The target is an OmpA family protein from a Nitrospinota bacterium, and the sequence used here may cover just one domain.

Target sequence: MTVAGNNIIKQVFELLHQFNYDVKIEGHTDNAPIRTERFPSNWELSAARAAEVARELVEAGFPPTQLSIEGFAQYRPKVPNDSPQARATNRRIEIVYQRGSVRKHMVDVLRRNNR

Starting nanobody: EVQLLESGGGLVQAGDSLRLSCAASGRTFSIFLVGWFRQAPGKEREFVAAITLLSGRTYYADSVKGRFTISRDNAKNTVYLQMNSLKPEDTAIYYCAANSAFTPEEVFREDTYDYWGQGTQVTVSS

Modelled complex:
């Protein structure tokens, strides 16, 4: 049994069969500082890592109109950054499924409240 | 936590083939890149090959292109390195490595891989 690549691919195909799920790819870093020309901070790094997974999903056949990415830098740790193992756990991609494309704009919220 | 276990090493003659396996266990749903590195006696560890787990994109060191093939069996949670036309200079400890997040530039750099196996010895006699 493989969970890594096969589980992700299977979940993506299940979402395609349902038609109303959007997929969000969330990138995370540990708390180690970074500053390079390519990545001035963990914001850019986490976003770039999420983008790479999005590109991989598109190459594997997922519809790009149902993908989005987010970078969270070091500010959403899964566990405290207090060991090498914990930091490795925090360096991660999370793939989130959202039921339906329900888009609520500020205008729509204000109109509802003024009914 | 991800654990990686290499197998398939051994002693062979030049020109022979070997297939290495890297079996992953633990939180394997969180890894997206698996690579192979090798370290010959007295040398620094060097990149050999890598495969992305979602799309199957492959990367190879120039020294192994055309001779080595990396592949995956996601159902078995295993990555393989098929090594053909082995040479004495391929003698090394071979390490499987993985990470949860990467950019294409990070594929070749050992310091970007978060999880490492213990290694398997490959010895190619002349």
């Amino acid at each position: 049994m493989t969970v890594a690549g096969n589980n992700i691919i299977k979940q993506v195909f299940e979402l395609l069969h349902q038609f109303n799920y959007d997929v969000k790819i969330e990138g995370h870093t540990d708390n180690a500082p970074i500053r390079t020309e390519r990545f001035p901070s963990n914001w850019e790094l986490s976003a770039a890592r999420a983008a790479e997974v999005a590109r991989e999903l598109v190459e594997a056949g997922f519809p790009p109109t149902q993908l989005s990415i987010e970078g969270f830098a070091q500010y959403r740790p899964k566990v405290p950054n207090d060991s090498p193992q914990a930091r490795a756990t925090n360096r991660r991609i999370e793939i989130v499924y959202q039921r339906g494309s329900v888009r609520k704009h500020m205008v729509d919220v204000l109109r509802r409240n003024n009914r | 936590e991800v654990q990686l276990l290499e197998s398939g090493g051994g002693l062979v003659q030049a020109g022979d083939s070997l297939r290495l396996s890297c079996a992953a266990s633990g939180r394997t749903f969180s890894i997206f890149l698996v690579g192979w590195f090798r370290q010959a006696p007295g040398k620094e560890r060097e990149f050999v090959a890598a495969i992305t787990l979602l799309s199957g994109r492959t990367y190879y060191a120039d020294s192994v292109k055309g001779r080595f093939t990396i592949s995956r069996d996601n159902a078995k949670n295993t990555v393989y390195l098929q090594m053909n036309s082995l040479k004495p200079e391929d003698t090394a400890i071979y390490y499987c490595a993985a990470n949860s997040a990467f950019t294409p530039e990070e594929v070749f750099r050992e310091d970007t891989y978060d999880y490492w196996g213990q290694g398997t010895q490959v010895t190619v006699s002349s």

The site is largely helical. It offers an acidic stretch (E52, E56, E59), basic residues (R38, R49, R91) and hydrophobic surface (I8, I9, F39, L57, I93). Among the nanobody's binding loops, CDR2 faces the acids, CDR3 reaches the arginines, and CDR1 lies near I93. Numbering runs sequentially along each chain, without an antibody scheme.

Every structure and binding outcome here comes from computation, not experiment. Each trial applies script-chosen substitutions to the parent sequence, meaning the best design so far, and they carry forward only if computed binding goes up.

## Trial 1: Neighbors in CDR2

What do L54H and S55N do together? Computed binding drops sharply. In the parent sequence, binder L54 rests against target I8, I9, E56 and L57, while binder S55 hydrogen-bonds to target E56. The variant cannot be placed reliably. Polar histidine may suit that mostly greasy patch poorly, but its effect cannot be separated from the asparagine's.

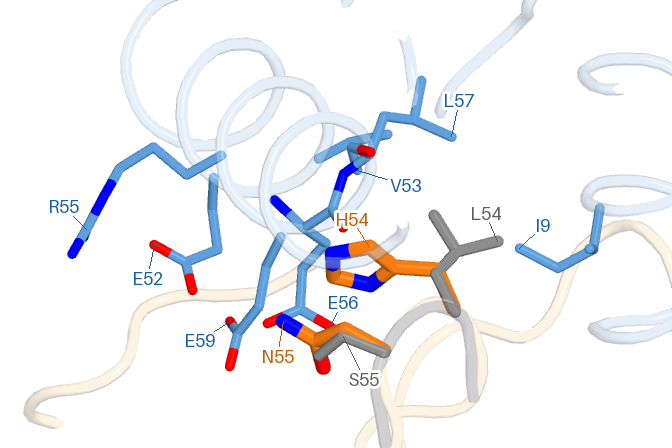
L54H and S55N laid onto the parent's pose near target I9, E56 and L57, with old side chains gray, new ones orange and target residues blue. Each close-up shows one of several predicted models, with close polar atoms joined by dashes; the text follows the consensus of the predictions, so the two can differ.

## Trial 2: Valine and proline

How does L53V in CDR2 fare alongside F102P in CDR3? Computed binding goes down. Binder F102 lies against target E52, whereas proline only grazes E52 and R49. Binder position 53 also loses its faint touch on target A4 and G5. Reduced packing or a constrained CDR3 backbone could be responsible.

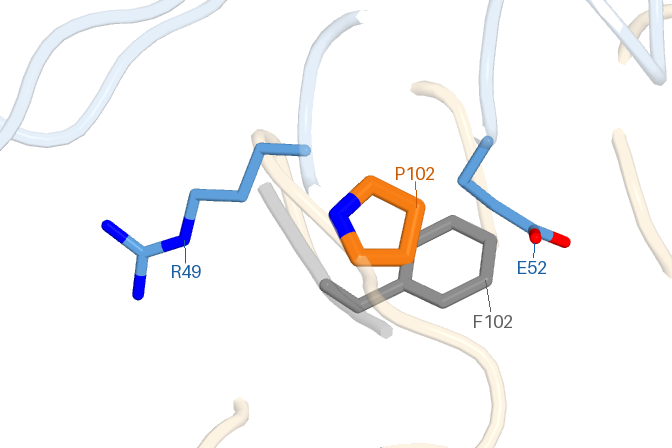
F102P beside target R49 and E52.

## Trial 3: Rearranging CDR3 charge

What if CDR3 takes S100E, A101D, T103S and E105A? Computed binding falls steeply, leaving no trustworthy pose. Alanine cannot keep binder E105's salt bridge to target R38, and serine trims binder T103 where it meets target F39, A48 and R49. The new acids land near the target's hydrophobic I93, where burying charge may be costly.

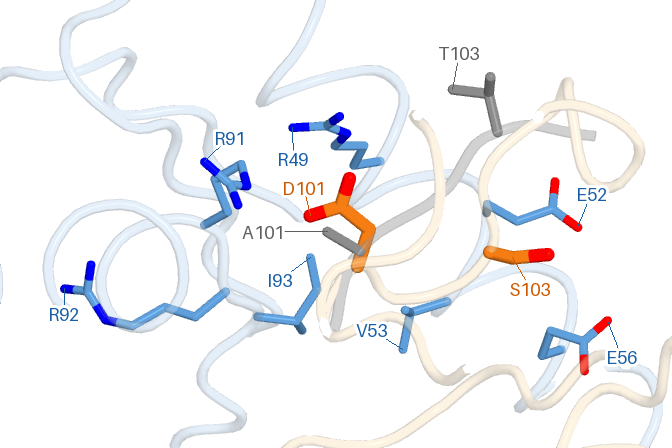
T103S and A101D laid onto the parent's pose near target R49, R92 and I93.

## Trial 4: Across the loops

What comes of T28S in CDR1, T52V in CDR2, and S100G and E105T in CDR3? Computed binding goes far down, and the complex becomes uncertain. Valine lacks the hydroxyl that binder T52 can offer target E56, and threonine at 105 has no charge to pair with target R38. These losses are plausible causes, though glycine might also loosen CDR3.

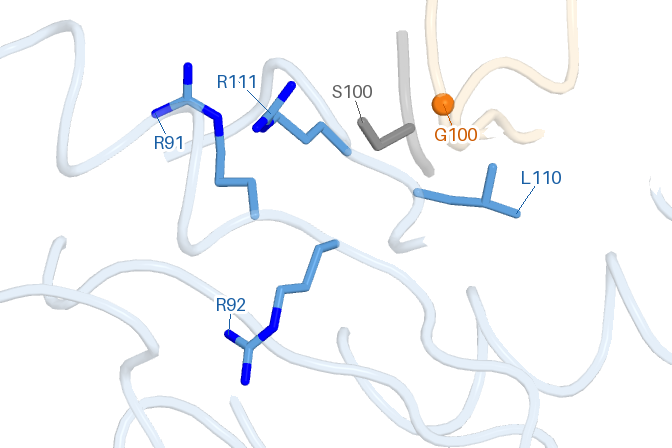
S100G with target R91 and R92.

## Trial 5: An isomer in CDR1

Does I31L make a difference? Computed binding stays about level, so the parent sequence keeps isoleucine. Neither side chain holds a steady contact with the target, which probably explains the tolerance.

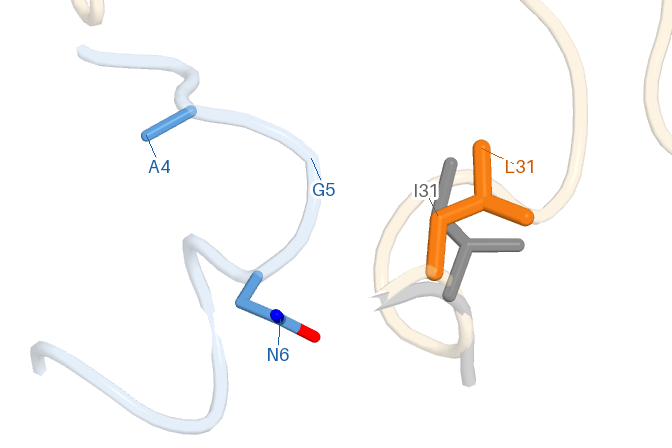
I31L near target A4, G5 and N6.

## Trial 6: Tryptophan and threonine

What happens with F32W in CDR1 and E105T in CDR3? Computed binding declines. The bigger ring keeps contact with target I95 but trades I93 for V53, while threonine gives up the salt bridge to target R38. The nanobody shifts, and its L54 leaves target I9. Either the bulk or the missing charge could be the cause.

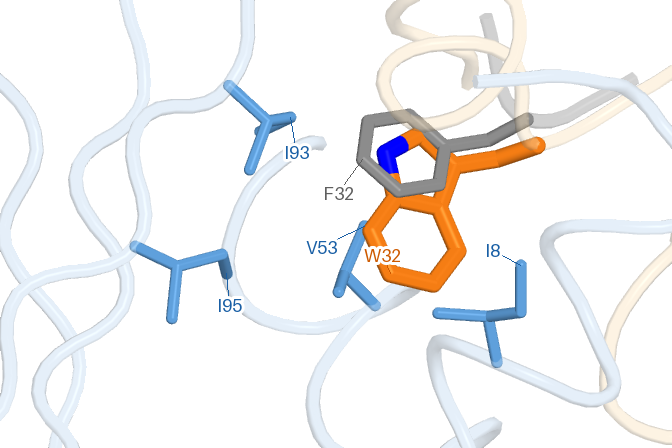
F32W among target I8, V53, I93 and I95.

## Trial 7: An isomer in CDR2

What does L54I do alone? Computed binding goes up, and I54 joins the parent sequence. Isoleucine stays against target E56 and L57 but drops leucine's contacts with target I8 and I9, so the contacts alone do not explain the gain. Branching closer to the backbone may fit the helix surface better or steady the loop.

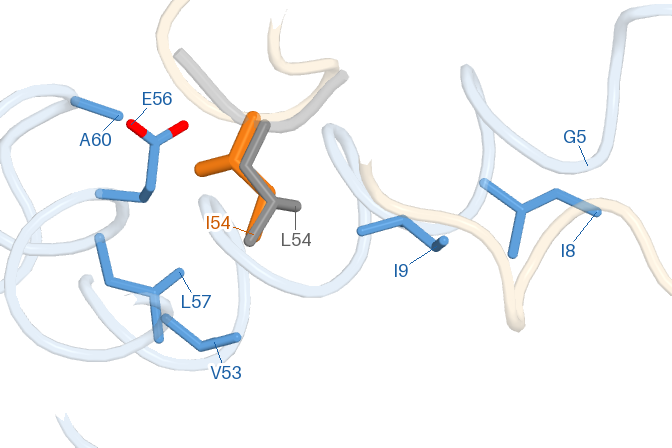
L54I with target I8, I9, E56 and L57.

## Trial 8: CDR2 and CDR3 together

How do T52P and S55D in CDR2 combine with T103I and D114E in CDR3? Computed binding plunges, and no dependable pose emerges. Binder T52 and S55 both hydrogen-bond to target E56 in the parent sequence. Proline cannot donate such a bond, and aspartate probably repels the acid. Isoleucine might also crowd the spot beside target F39 and A48.

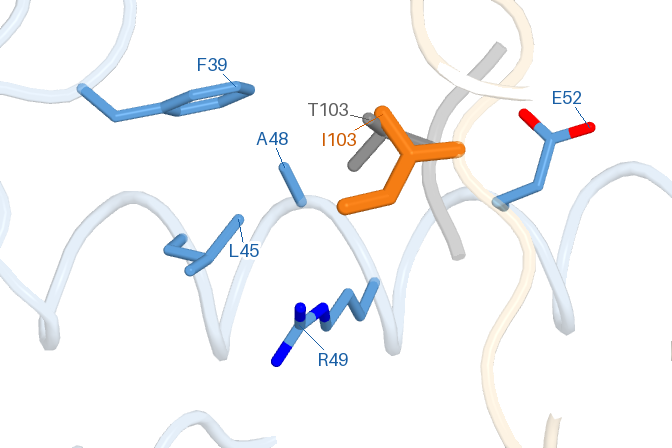
T103I laid onto the parent's pose near target F39, A48 and R49.

## Trial 9: Leucine in CDR3

Does F102L change anything? Computed binding is essentially unchanged, and F102 stays. The ring leans on target E52, while leucine only brushes it, and binder A101 and T103 lose their packing against target R49. Since thinner contacts are tolerated here, the decline in trial 2 may owe more to proline's backbone or to L53V.

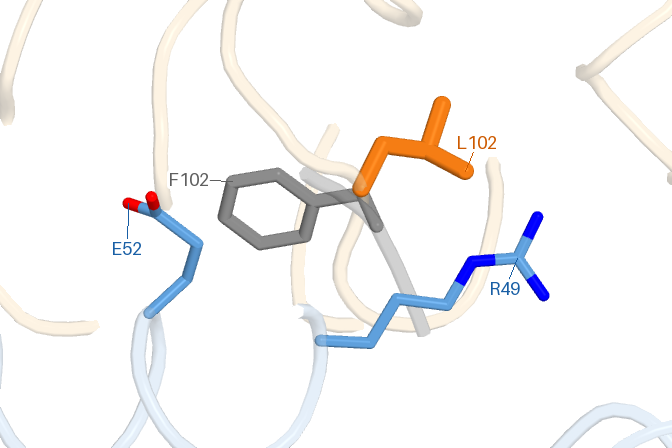
F102L beside target R49 and E52.

## Trial 10: Polar swaps in CDR2

What follows from S55T with R57N? Down goes computed binding. Threonine preserves serine's contacts with target E56 and E59. Binder R57, however, has salt bridges to target E52 and E59, and asparagine manages only a hydrogen bond to E59. Losing positive charge over this acidic stretch is the likelier cause.

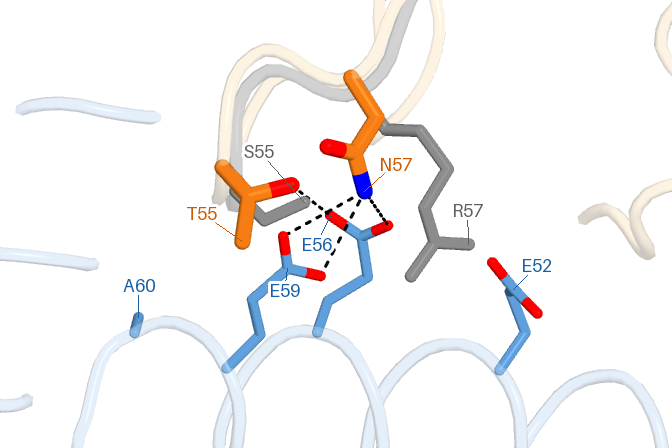
S55T and R57N facing target E52, E56 and E59.

## Trial 11: Leucines and positive charges

What about F29L in CDR1, S55K in CDR2, and D114R and Y115L in CDR3? Together they lower computed binding. Lysine keeps the backbone hydrogen bond to target E56 but loses the side-chain one, and forms no salt bridge. Binder R114 still touches target A88 but cannot pair with R91 as aspartate does. The pose shifts, and new hydrogen bonds elsewhere apparently fail to compensate.

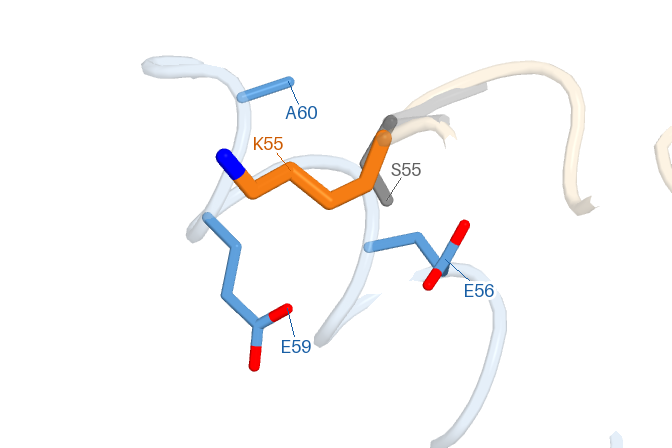
S55K near target E56, E59 and A60.

## Trial 12: Size and charge

Where do T52M, I54F and S55D in CDR2, plus T103S in CDR3, lead? Computed binding goes down heavily, with no credible placement on the target. Methionine removes a hydrogen-bonding partner of target E56, aspartate puts like charge beside it, and phenylalanine may be too large against target L57. Any of these could contribute, as could the smaller side chain at 103.

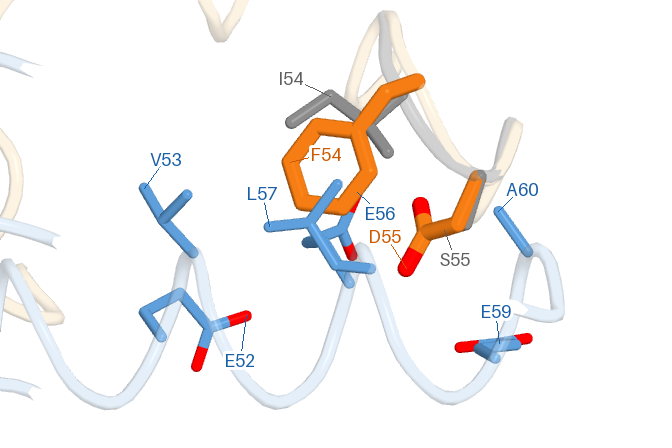
I54F and S55D laid onto the parent's pose near target E56, L57 and E59.

## Trial 13: A mixed set

What is the effect of I31L in CDR1, S55G and Y59F in CDR2, and T103D in CDR3? The fall in computed binding is large, and the pose is unresolved. I31L was neutral earlier, and binder Y59 only skims target E52. Suspicion therefore falls on flexible glycine beside target E56, or on aspartate where threonine nestles against target F39 and A48.

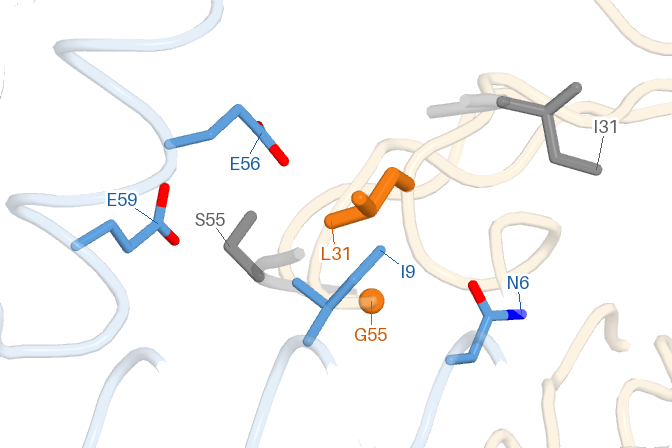
S55G and I31L laid onto the parent's pose near target N6, I9, E56 and E59.

## Trial 14: Glycines and hydroxyls

How does the nanobody respond to G26V in CDR1 with S55L, G56S and Y59F in CDR2? Computed binding sinks a long way. Binder L55 lies against target E56, E59 and A60, but serine's backbone and side-chain hydrogen bonds to E56 are gone, and the pose moves. Replacing the glycines may also disturb the loop shapes.

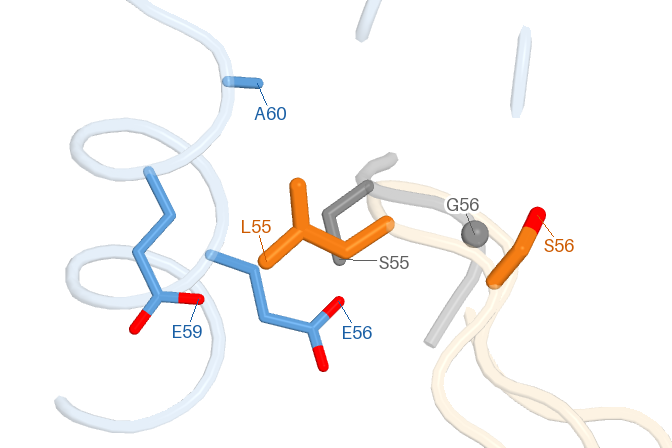
S55L and G56S beside target E56, E59 and A60.

## Trial 15: A pair in CDR1

What do S30T and F32L bring? Computed binding rises, and both enter the parent sequence. Binder position 30 has no stable contact before or after, while L32 retains target I93 and lets go of I95. The contacts offer no clear reason for the gain. A smaller hydrophobe may fit better at 32, consistent with the tryptophan trial, but neither trial isolates that position.

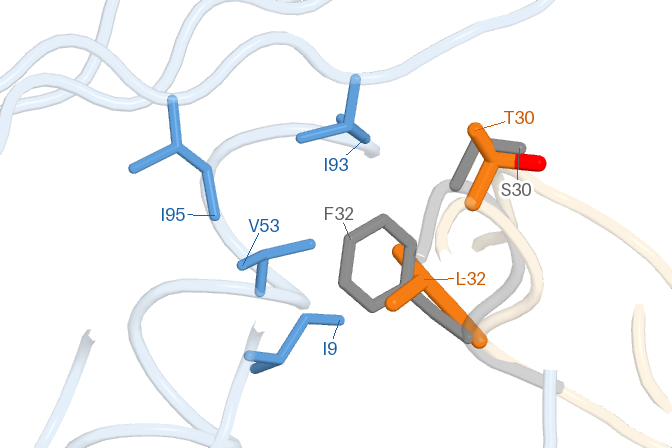
F32L and S30T with target I9, V53, I93 and I95.

## Trial 16: A pair in CDR3

How do A101D and Y115W perform? Computed binding moves down. Binder D101 gains a salt bridge to target R49 but loses alanine's packing against R92. Tryptophan gives up tyrosine's light touch on target A88, and binder D114 loses that contact too. The new ion pair may not repay the lost packing and the cost of stripping water from aspartate.

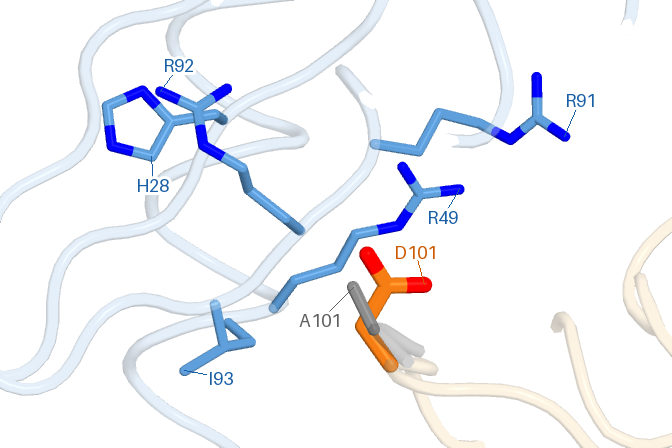
A101D among target R49, R92 and I93.

## Trial 17: Serine, methionine and alanines

What results from T28S and I31M in CDR1, S55A in CDR2 and E110A in CDR3? Computed binding goes up, and the whole set is kept. Binder S28 trades threonine's contact with target M1 for a hydrogen bond to N7. The backbone of binder M31 now bonds to target N6, and binder F29 pairs backbone to backbone with target G5 and N7.

Binder A55 loses the hydroxyl but keeps its backbone bond to target E56, while position 110 still has no steady contact. The closer engagement of CDR1 is a plausible explanation, although no single substitution can take the credit.

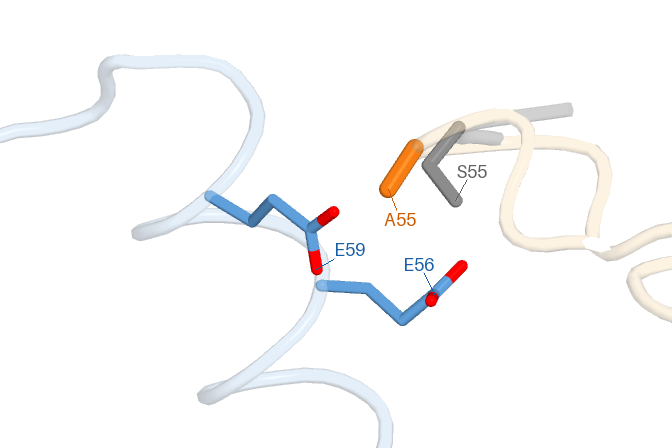
S55A beside target E56 and E59.

## Trial 18: Asparagine and tyrosine

What do I54N in CDR2 and D114Y in CDR3 do? They send computed binding sharply down, with no reliable pose. Binder I54 sits against target V12, E56 and L57, and binder D114 forms a salt bridge with target R91. The pair probably sacrifices a hydrophobic contact and a charge partnership at once.

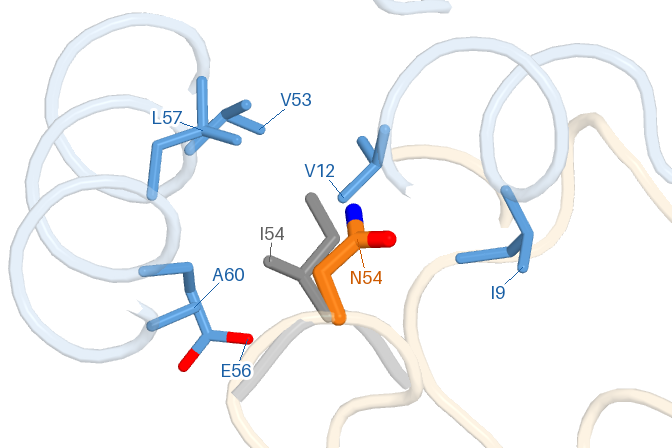
I54N laid onto the parent's pose near target V12, E56 and L57.

## The resulting design

The best design comes from trial 17 and carries T28S, S30T, I31M, F32L, L54I, S55A and E110A. Its computed binding is far above the start's, and its interface is predicted with confidence.

Final sequence: EVQLLESGGGLVQAGDSLRLSCAASGRSFTMLLVGWFRQAPGKEREFVAAITLIAGRTYYADSVKGRFTISRDNAKNTVYLQMNSLKPEDTAIYYCAANSAFTPEEVFRADTYDYWGQGTQVTVSS

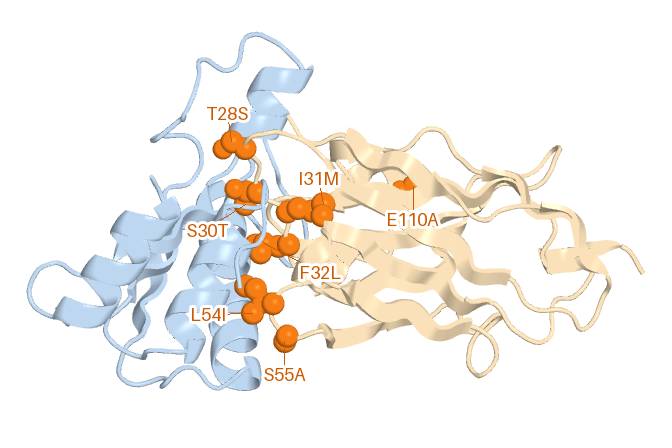
The final complex, with the target pale blue, the binder pale orange and side chains that differ from the start as orange spheres.

## What this target wants

In CDR2, the predictions favor a hydrogen-bonding T52 at target E56, a positive R57 over target E52, E56 and E59, and isoleucine at 54 against target V12 and L57. Binder position 55 does best with a small residue, serine or alanine, whose backbone bonds to target E56. Only L54I shows a gain in isolation, so the other preferences are inferred from grouped substitutions and contacts.

In CDR3, they favor acids at 105, 106 and 114, facing target R38, R49 and R91 respectively, although 106 is never varied. Compact A101 and T103 supply packing around target R49, and position 102 accepts phenylalanine or leucine. In CDR1, they favor leucine at 32 against target I8 and I93, and a backbone that hydrogen-bonds along target G5 to N7.

The predictions weigh against combinations that put polar or aromatic residues at binder position 54, charge, bulk or glycine at 55, tryptophan at 32, aspartate at 101 or 103, or proline at 52 or 102. They also disfavor every variant that removes the matching charge at 57, 105 or 114.